The target was a bacterial protein of the KaiB family, known for its part in the cyanobacterial circadian clock. The site lay across a long loop and the neighbouring helices and strands.

Target sequence: MKYVLRLYITAQSGHSERAVRNLRAICESALAGRYDLEVIDVLEDPNRADQDKVLATPTLIRRLPLPTRRLVGDLSDRARVIAALDIEPDDTRGEGGAK

The starting design was an 85-residue minibinder: SAKEVWDALTVPERIEIVNRIVEAYMEGEDKTPETLADEVMEKHGLKDEDFRQMLVELAEVVKENPFANDLLDIRNDFVDSFLAR

Predicted complex (target, then binder):
Amino acid sequence: MKYVLRLYITAQSGHSERAVRNLRAICESALAGRYDLEVIDVLEDPNRADQDKVLATPTLIRRLPLPTRRLVGDLSDRARVIAALDIEPDDTRGEGGAK
Amino acid sequence: SAKEVWDALTVPERIEIVNRIVEAYMEGEDKTPETLADEVMEKHGLKDEDFRQMLVELAEVVKENPFANDLLDIRNDFVDSFLAR
């Protein structure tokens, strides 16, 4: 199963910059080849932020797999992020395991 | 009312308001919730006392728990609950 992730940020925010770096590292280490990540600046695309009920940044939303998961902050605690997103280890053949 | 003020704000303005409060306490600023709410009210040219009180209460919640995962969901729920009053 491919993970579909959205990270809402505000440009020029230190917390948002850290969240981007931390999430990219987590995705490459735990989800390589199994994810789509969109980084969305809420000032450039406020309609998407409104649709996802984003009131603060940074906000991470896992849209897939269901159910939706949400996480806020700079994502500095890798183990906490992995647990909050319910990320499963890669399968034995390098194929995505989540359906 | 607070709801009328909130509804009149654009999405970027709402995010800017909430982010100012969240970032203040994430960065360890030593402002009371009242002072921070007043700063936000003045910056955005807002005068509605119910809205100011909403910001004070939001800042109180954020000050106690600035980084918890569950805290953003509480903040979203708080705003929705306050506006429904």

All structures and outcomes here were computed, and none was measured by experiment. Residues belong to the binder unless marked as the target's.

The first trial combined Ile15Leu, Glu27Phe and Asn69Leu. Ile15 rested against target Val42 and Leu55, while Glu27 grazed target His15 and Asn69 grazed target Val72. With these substitutions in place, the target was predicted to be engaged less well than by the starting design. The variant could not be placed reliably, leaving no contacts to explain the decline, and it was dropped.

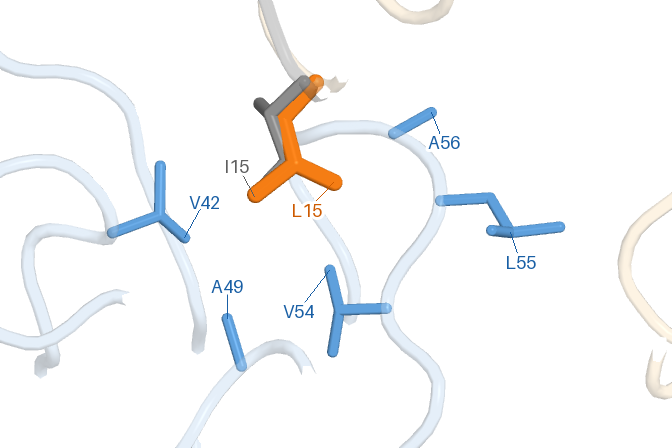
Ile15Leu near target Val42 and Leu55, with the old side chain gray, the new one orange and target residues blue. These views use one predicted model apiece and draw its polar contacts as dashes; the description keeps to bonds found in a majority of the models.

Next came Asp70Glu and Asn76Leu. Asp70 had no lasting target contact, whereas Asn76, on helix 5, touched target Leu55 and hydrogen-bonded to the backbone of target Lys53. The modelled grip tightened, and both substitutions were kept. Glu70 made no steady contact either, while Leu76 lay against both target residues. Nonpolar contact may have repaid the lost hydrogen bond, though neither change was tested alone.

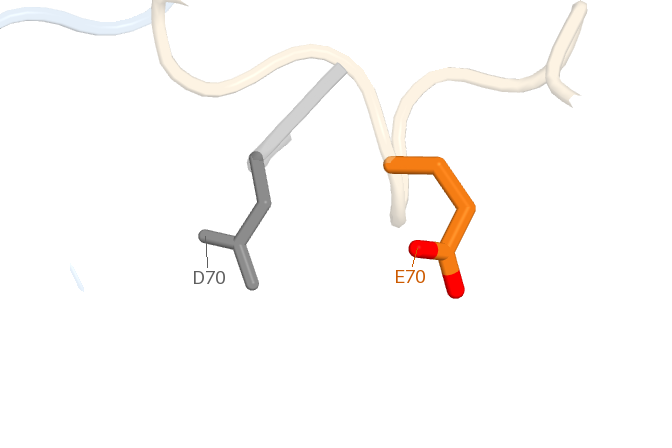
Asp70Glu, with the old binder overlaid on the new pose and no target residue near enough to draw.

Glu23Trp replaced a helix 2 residue that leaned on target His15. The model suggested enhanced recognition, and this became the best design so far. Trp23 reached target His15, Pro58, Gly73 and Asp74 and hydrogen-bonded to the backbone of target Thr57, while Asp80 gained a salt bridge to target Lys53. The indole probably suited this spot by offering both a broad face and a hydrogen-bond donor.

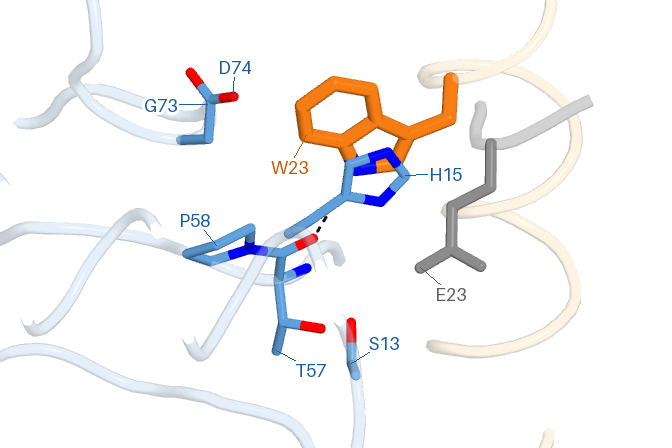
Glu23Trp among target His15, Thr57, Pro58, Gly73 and Asp74.

Val11Ala shortened a side chain that met target Pro46 and Asp50. It rendered the binder much less potent in the prediction and was discarded. Alanine only brushed target Pro46; Val79 also lost target Leu55, and the Asp80 salt bridge disappeared. Valine's bulk apparently helped seat the wider interface.

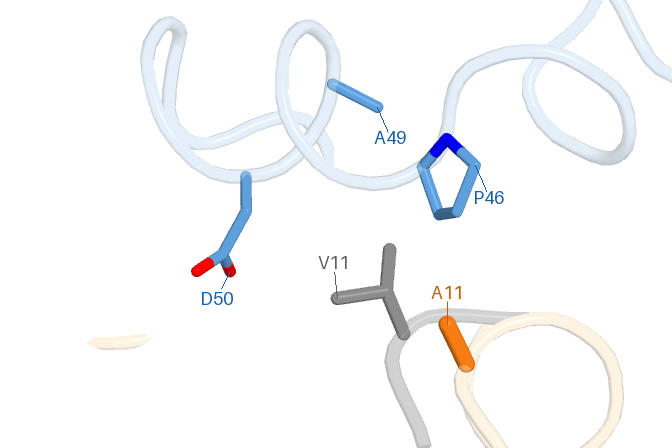
Val11Ala beside target Pro46, Ala49 and Asp50.

Asn19Leu, Trp23Gln and Leu76Phe were tried together. Asn19 touched target Ala56 and hydrogen-bonded to target Thr57, including its backbone. Trp23 covered the patch around target Pro58, and Leu76 met target Leu55. The set greatly weakened predicted binding and was rejected. No dependable pose emerged. Losing the bonds to target Thr57 was a plausible cause, but the blame could not be divided.

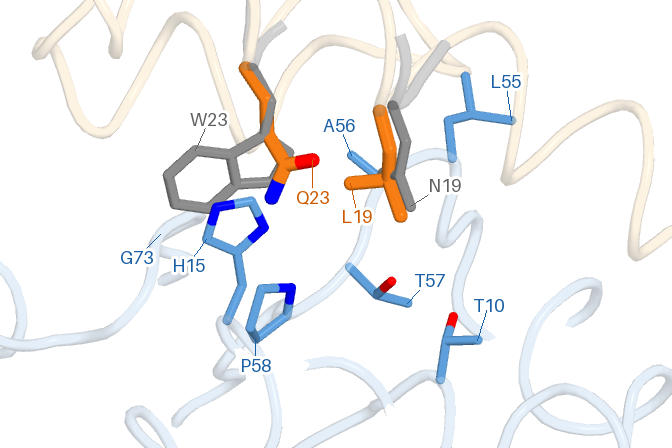
Trp23Gln and Asn19Leu, overlaid on the earlier pose, near target His15, Ala56, Thr57 and Pro58.

Asn19Tyr then changed the asparagine facing target Ala56 and Thr57 on its own. The calculation suggested far poorer binding, so Asn19 stayed. The variant's position on the target was uncertain. A large ring probably could not fit where the compact amide had made its hydrogen bonds.

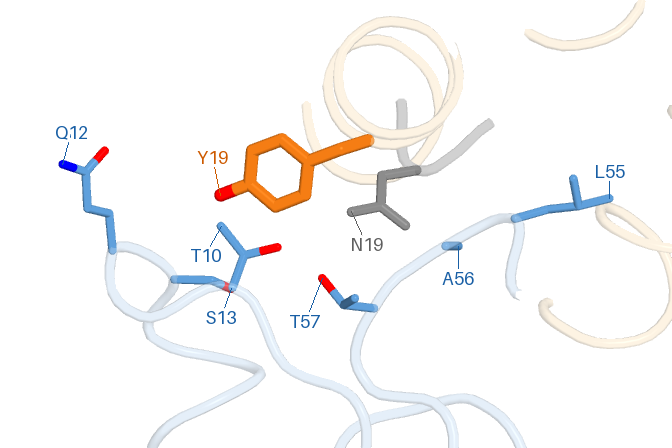
Asn19Tyr near target Thr10, Ala56 and Thr57.

The following trial paired Val18Glu with Glu27Tyr. Val18 lay against target Leu55, and Glu27 now hydrogen-bonded to target His15. With this pair, the target was predicted to be engaged far less well than by the best design so far, and both were dropped. No trustworthy arrangement was found. Burying a charge against leucine would be costly, although the tyrosine may also have contributed.

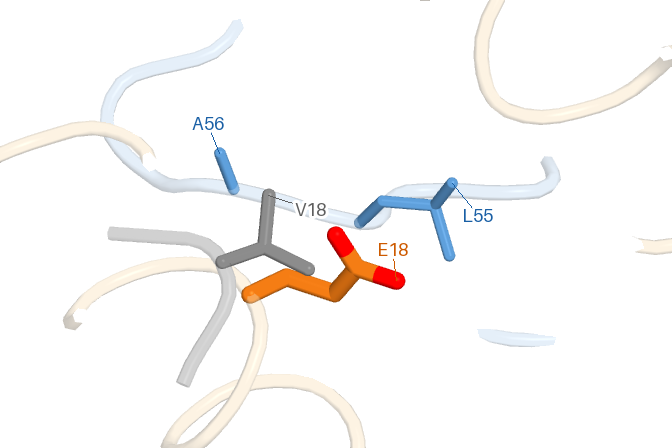
Val18Glu beside target Leu55 and Ala56.

The binder was next altered by Trp23Met and Phe67Leu. Trp23 spanned target His15 to Asp74 across the folded surface, and Phe67, in a loop, met target Arg80 through packing and a backbone hydrogen bond. The computed grip loosened sharply, and the pair was set aside. Met23 retained only target His15, and Leu67 hardly reached target Arg80. Both aromatic rings had given way to smaller surfaces, and either loss could have mattered.

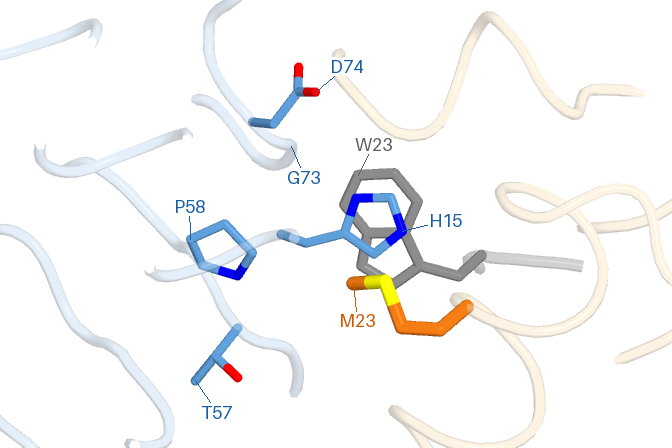
Trp23Met with target His15, Thr57, Pro58, Gly73 and Asp74.

Pro12Leu, Val22Ala and Glu27Ala followed. Pro12 touched target Leu43, Val22 skimmed target Ala56 and Val72, and Glu27 bonded to target His15. The model suggested severely hindered recognition, and none was kept. Leu12 reached target Val42, Leu43 and Pro46, but neither alanine held a contact, Ile15 lost target Ala56, and the Asp80 salt bridge broke. Extra contact at one position evidently did not offset the other changes.

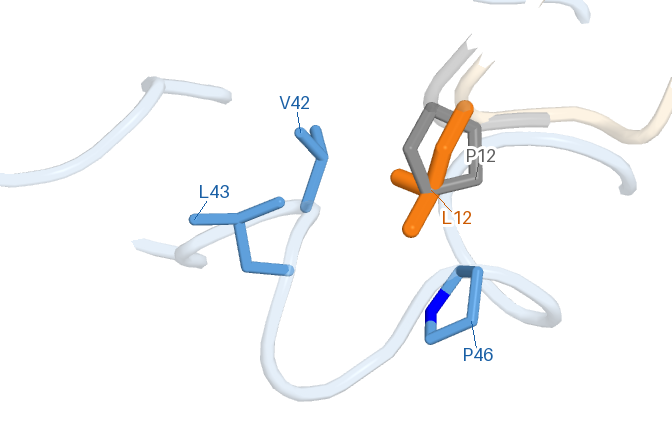
Pro12Leu against target Val42, Leu43 and Pro46.

Another trial combined Arg20Lys, Pro66Val and Leu72His. Only Leu72 had a steady partner, target Val72. The substitutions rendered the binder more potent in the model and were carried forward. Lys20 and Val66 made no lasting contact, while His72 met target Leu71 and Ala84. Met26 gained target Val72, Glu70 gained target Leu71, and Leu71 formed a backbone-to-backbone hydrogen bond with target Val72. The loop and helix 5 seemed to have resettled, though no single substitution could be credited.

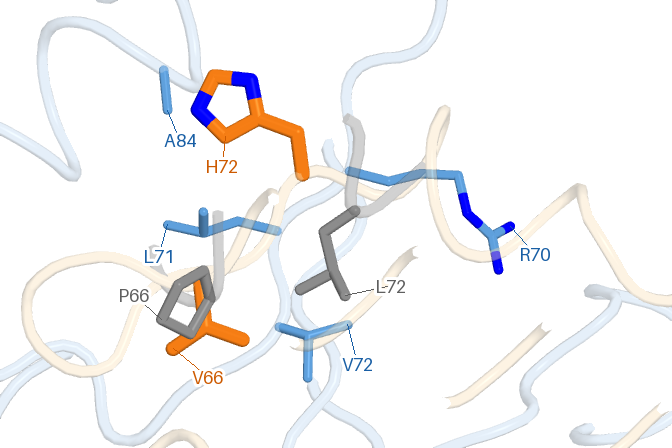
Leu72His and Pro66Val, with target Arg70, Leu71, Val72 and Ala84.

Arg75Ile changed a helix 5 residue with no consistent target contact. It improved predicted binding and was retained. Ile75 joined the side chains around target Leu55, probably enclosing that nonpolar residue more fully. Asn69 gained target Arg80 and Ala84, and His72 gained target Val54, while the recent Glu70 and Leu71 interactions and the Asp80 salt bridge were lost.

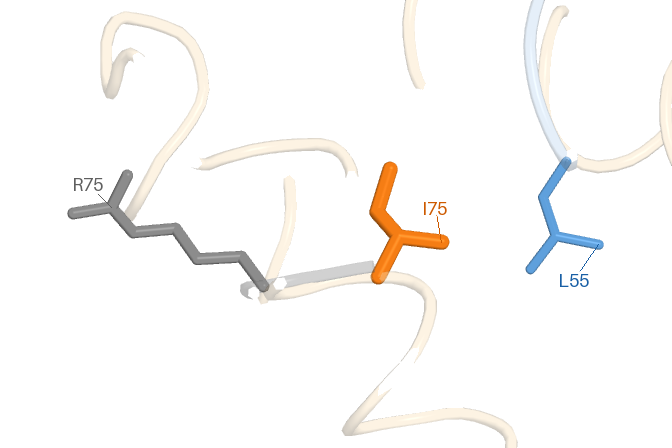
Arg75Ile beside target Leu55, with the old binder overlaid on the new pose.

Ile15Leu and Glu27Tyr returned, now with Phe67Ile. Ile15 contacted target Val42, Val54, Leu55 and Ala56, Glu27 bonded to target His15, and the Phe67 backbone bonded to target Arg80. The calculation suggested much poorer binding, and the set was discarded. Leu15 and Ile67 kept those partners, Tyr27 lay against target His15, and Val79 lost target Leu55. These modest differences did not explain so large a drop.

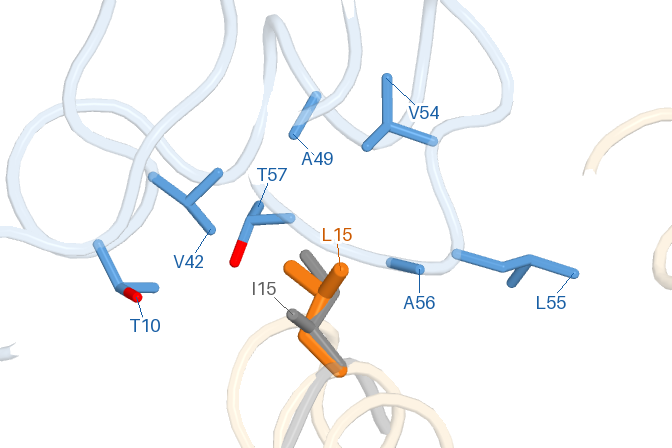
Ile15Leu among target Val42, Val54, Leu55 and Ala56.

Glu27His alone replaced the hydrogen-bond partner of target His15. With it in place, the target was predicted to be engaged about as well as by the best design so far, which stayed unchanged. His27 rested against the target histidine, suggesting that the hydrogen bond was replaceable.

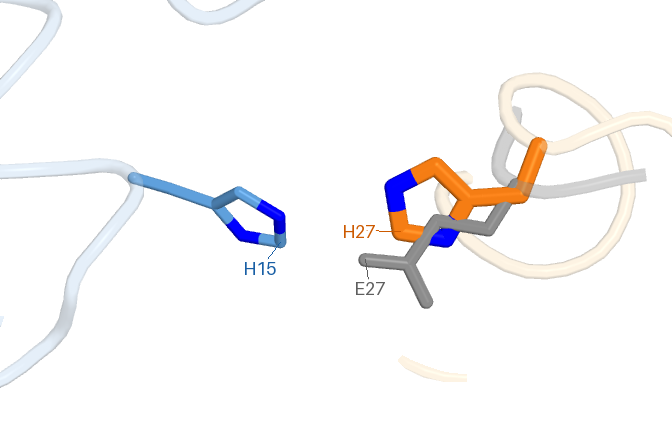
Glu27His next to target His15.

The binder was then altered by Glu27Met, Asn69Gln and Leu76Val. Glu27 bonded to target His15, Asn69 bonded to target Arg80 and touched target Ala84, and Leu76 met target Lys53, Leu55 and Arg70. The modelled grip stayed about the same, and the set was not adopted. Met27 only grazed its partner, Gln69 kept just target Ala84, and Val76 lost target Arg70. His72 lost target Leu55, while Asn19 added packing against target Thr57. These positions appeared to allow some latitude.

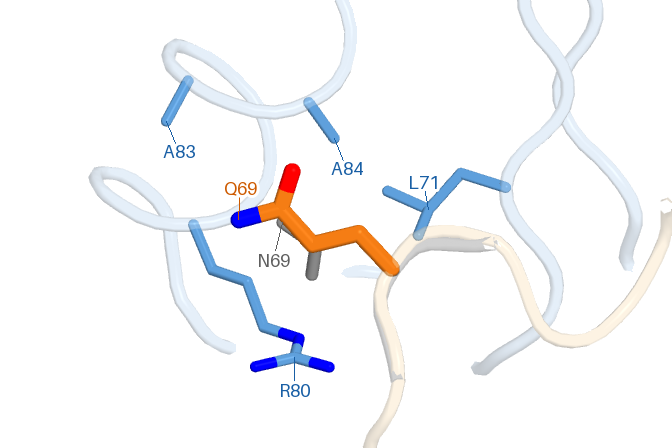
Asn69Gln near target Arg80 and Ala84.

Asn19His revisited the residue facing target Ala56 and Thr57. The model suggested hindered recognition, so asparagine remained. His19 preserved only the bond to the target Thr57 backbone, and Ile75 and Val79 lost target Leu55. Even a polar ring seemed unable to reproduce the amide's fit.

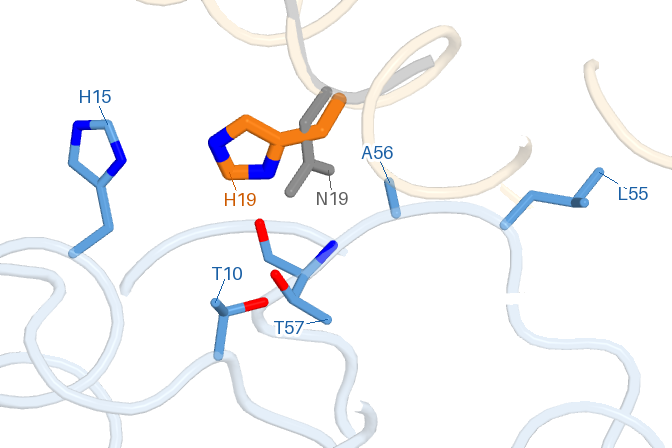
Asn19His near target Leu55, Ala56 and Thr57.

Val40Ile, Asn69Asp and Leu76Glu were made together. Val40 had no steady target contact, Asn69 met target Arg80 and Ala84, and Leu76 met target Lys53, Leu55 and Arg70. They left the binder about equally potent in the prediction and were not kept. Ile40 made no lasting contact, Asp69 formed a salt bridge with target Arg80, and Glu76 formed one with target Arg70 while still touching target Leu55. However, Asp73 lost its own bridge to target Arg70, Val11 lost target Pro46, and Val79 lost target Leu55. Gains and losses may have cancelled.

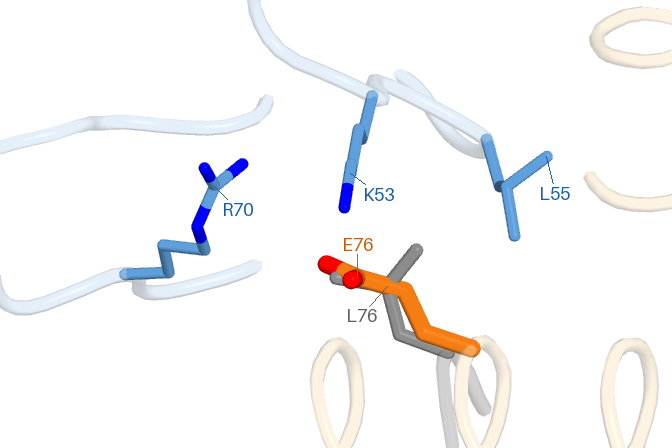
Leu76Glu with target Lys53, Leu55 and Arg70.

The best design overall carried Arg20Lys, Glu23Trp, Pro66Val, Asp70Glu, Leu72His, Arg75Ile and Asn76Leu. It was predicted to bind far better than the starting design, with a confidently modelled interface.

Final sequence: SAKEVWDALTVPERIEIVNKIVWAYMEGEDKTPETLADEVMEKHGLKDEDFRQMLVELAEVVKENVFANELHDIILDFVDSFLAR

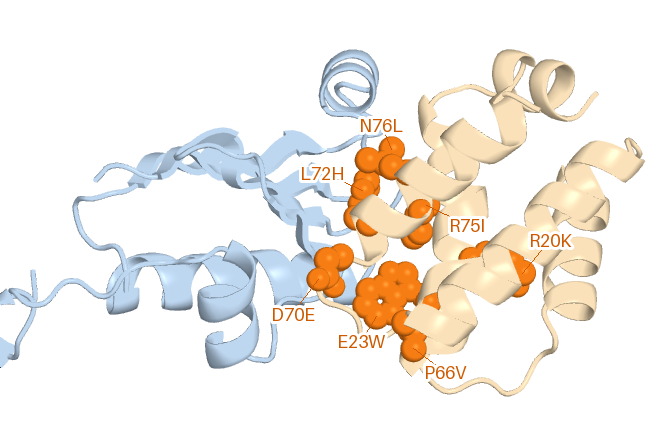
The final complex, with the target pale blue, the binder pale orange and side chains that differ from the start as orange spheres.

For this target, the predictions favored a largely nonpolar enclosure of target Leu55, supplied by Trp6, Ile15, Val18, Ile75, Leu76 and Val79. His72 finally joined them and hydrogen-bonded to that residue's backbone. Beside this cluster, the models preferred a compact amide at position 19 for target Thr57, a broad tryptophan at 23 over target His15, Pro58 and Gly73, and valine over alanine at 11 against target Pro46 and Asp50. The loop at positions 67 to 69 held target Arg80 through hydrogen bonds, and Asp73 paired with target Arg70.

Positions 27, 69 and 76 accepted some alternatives, the latter two only tested in combinations, but added salt bridges brought no net predicted gain. The predictions argued most directly against rings at 19 and trimming Val11. With less certainty, since other substitutions came along, they also disfavored a charge at 18, leucine at 15, aromatic Phe or Tyr at 27, and replacing Trp23 or Phe67.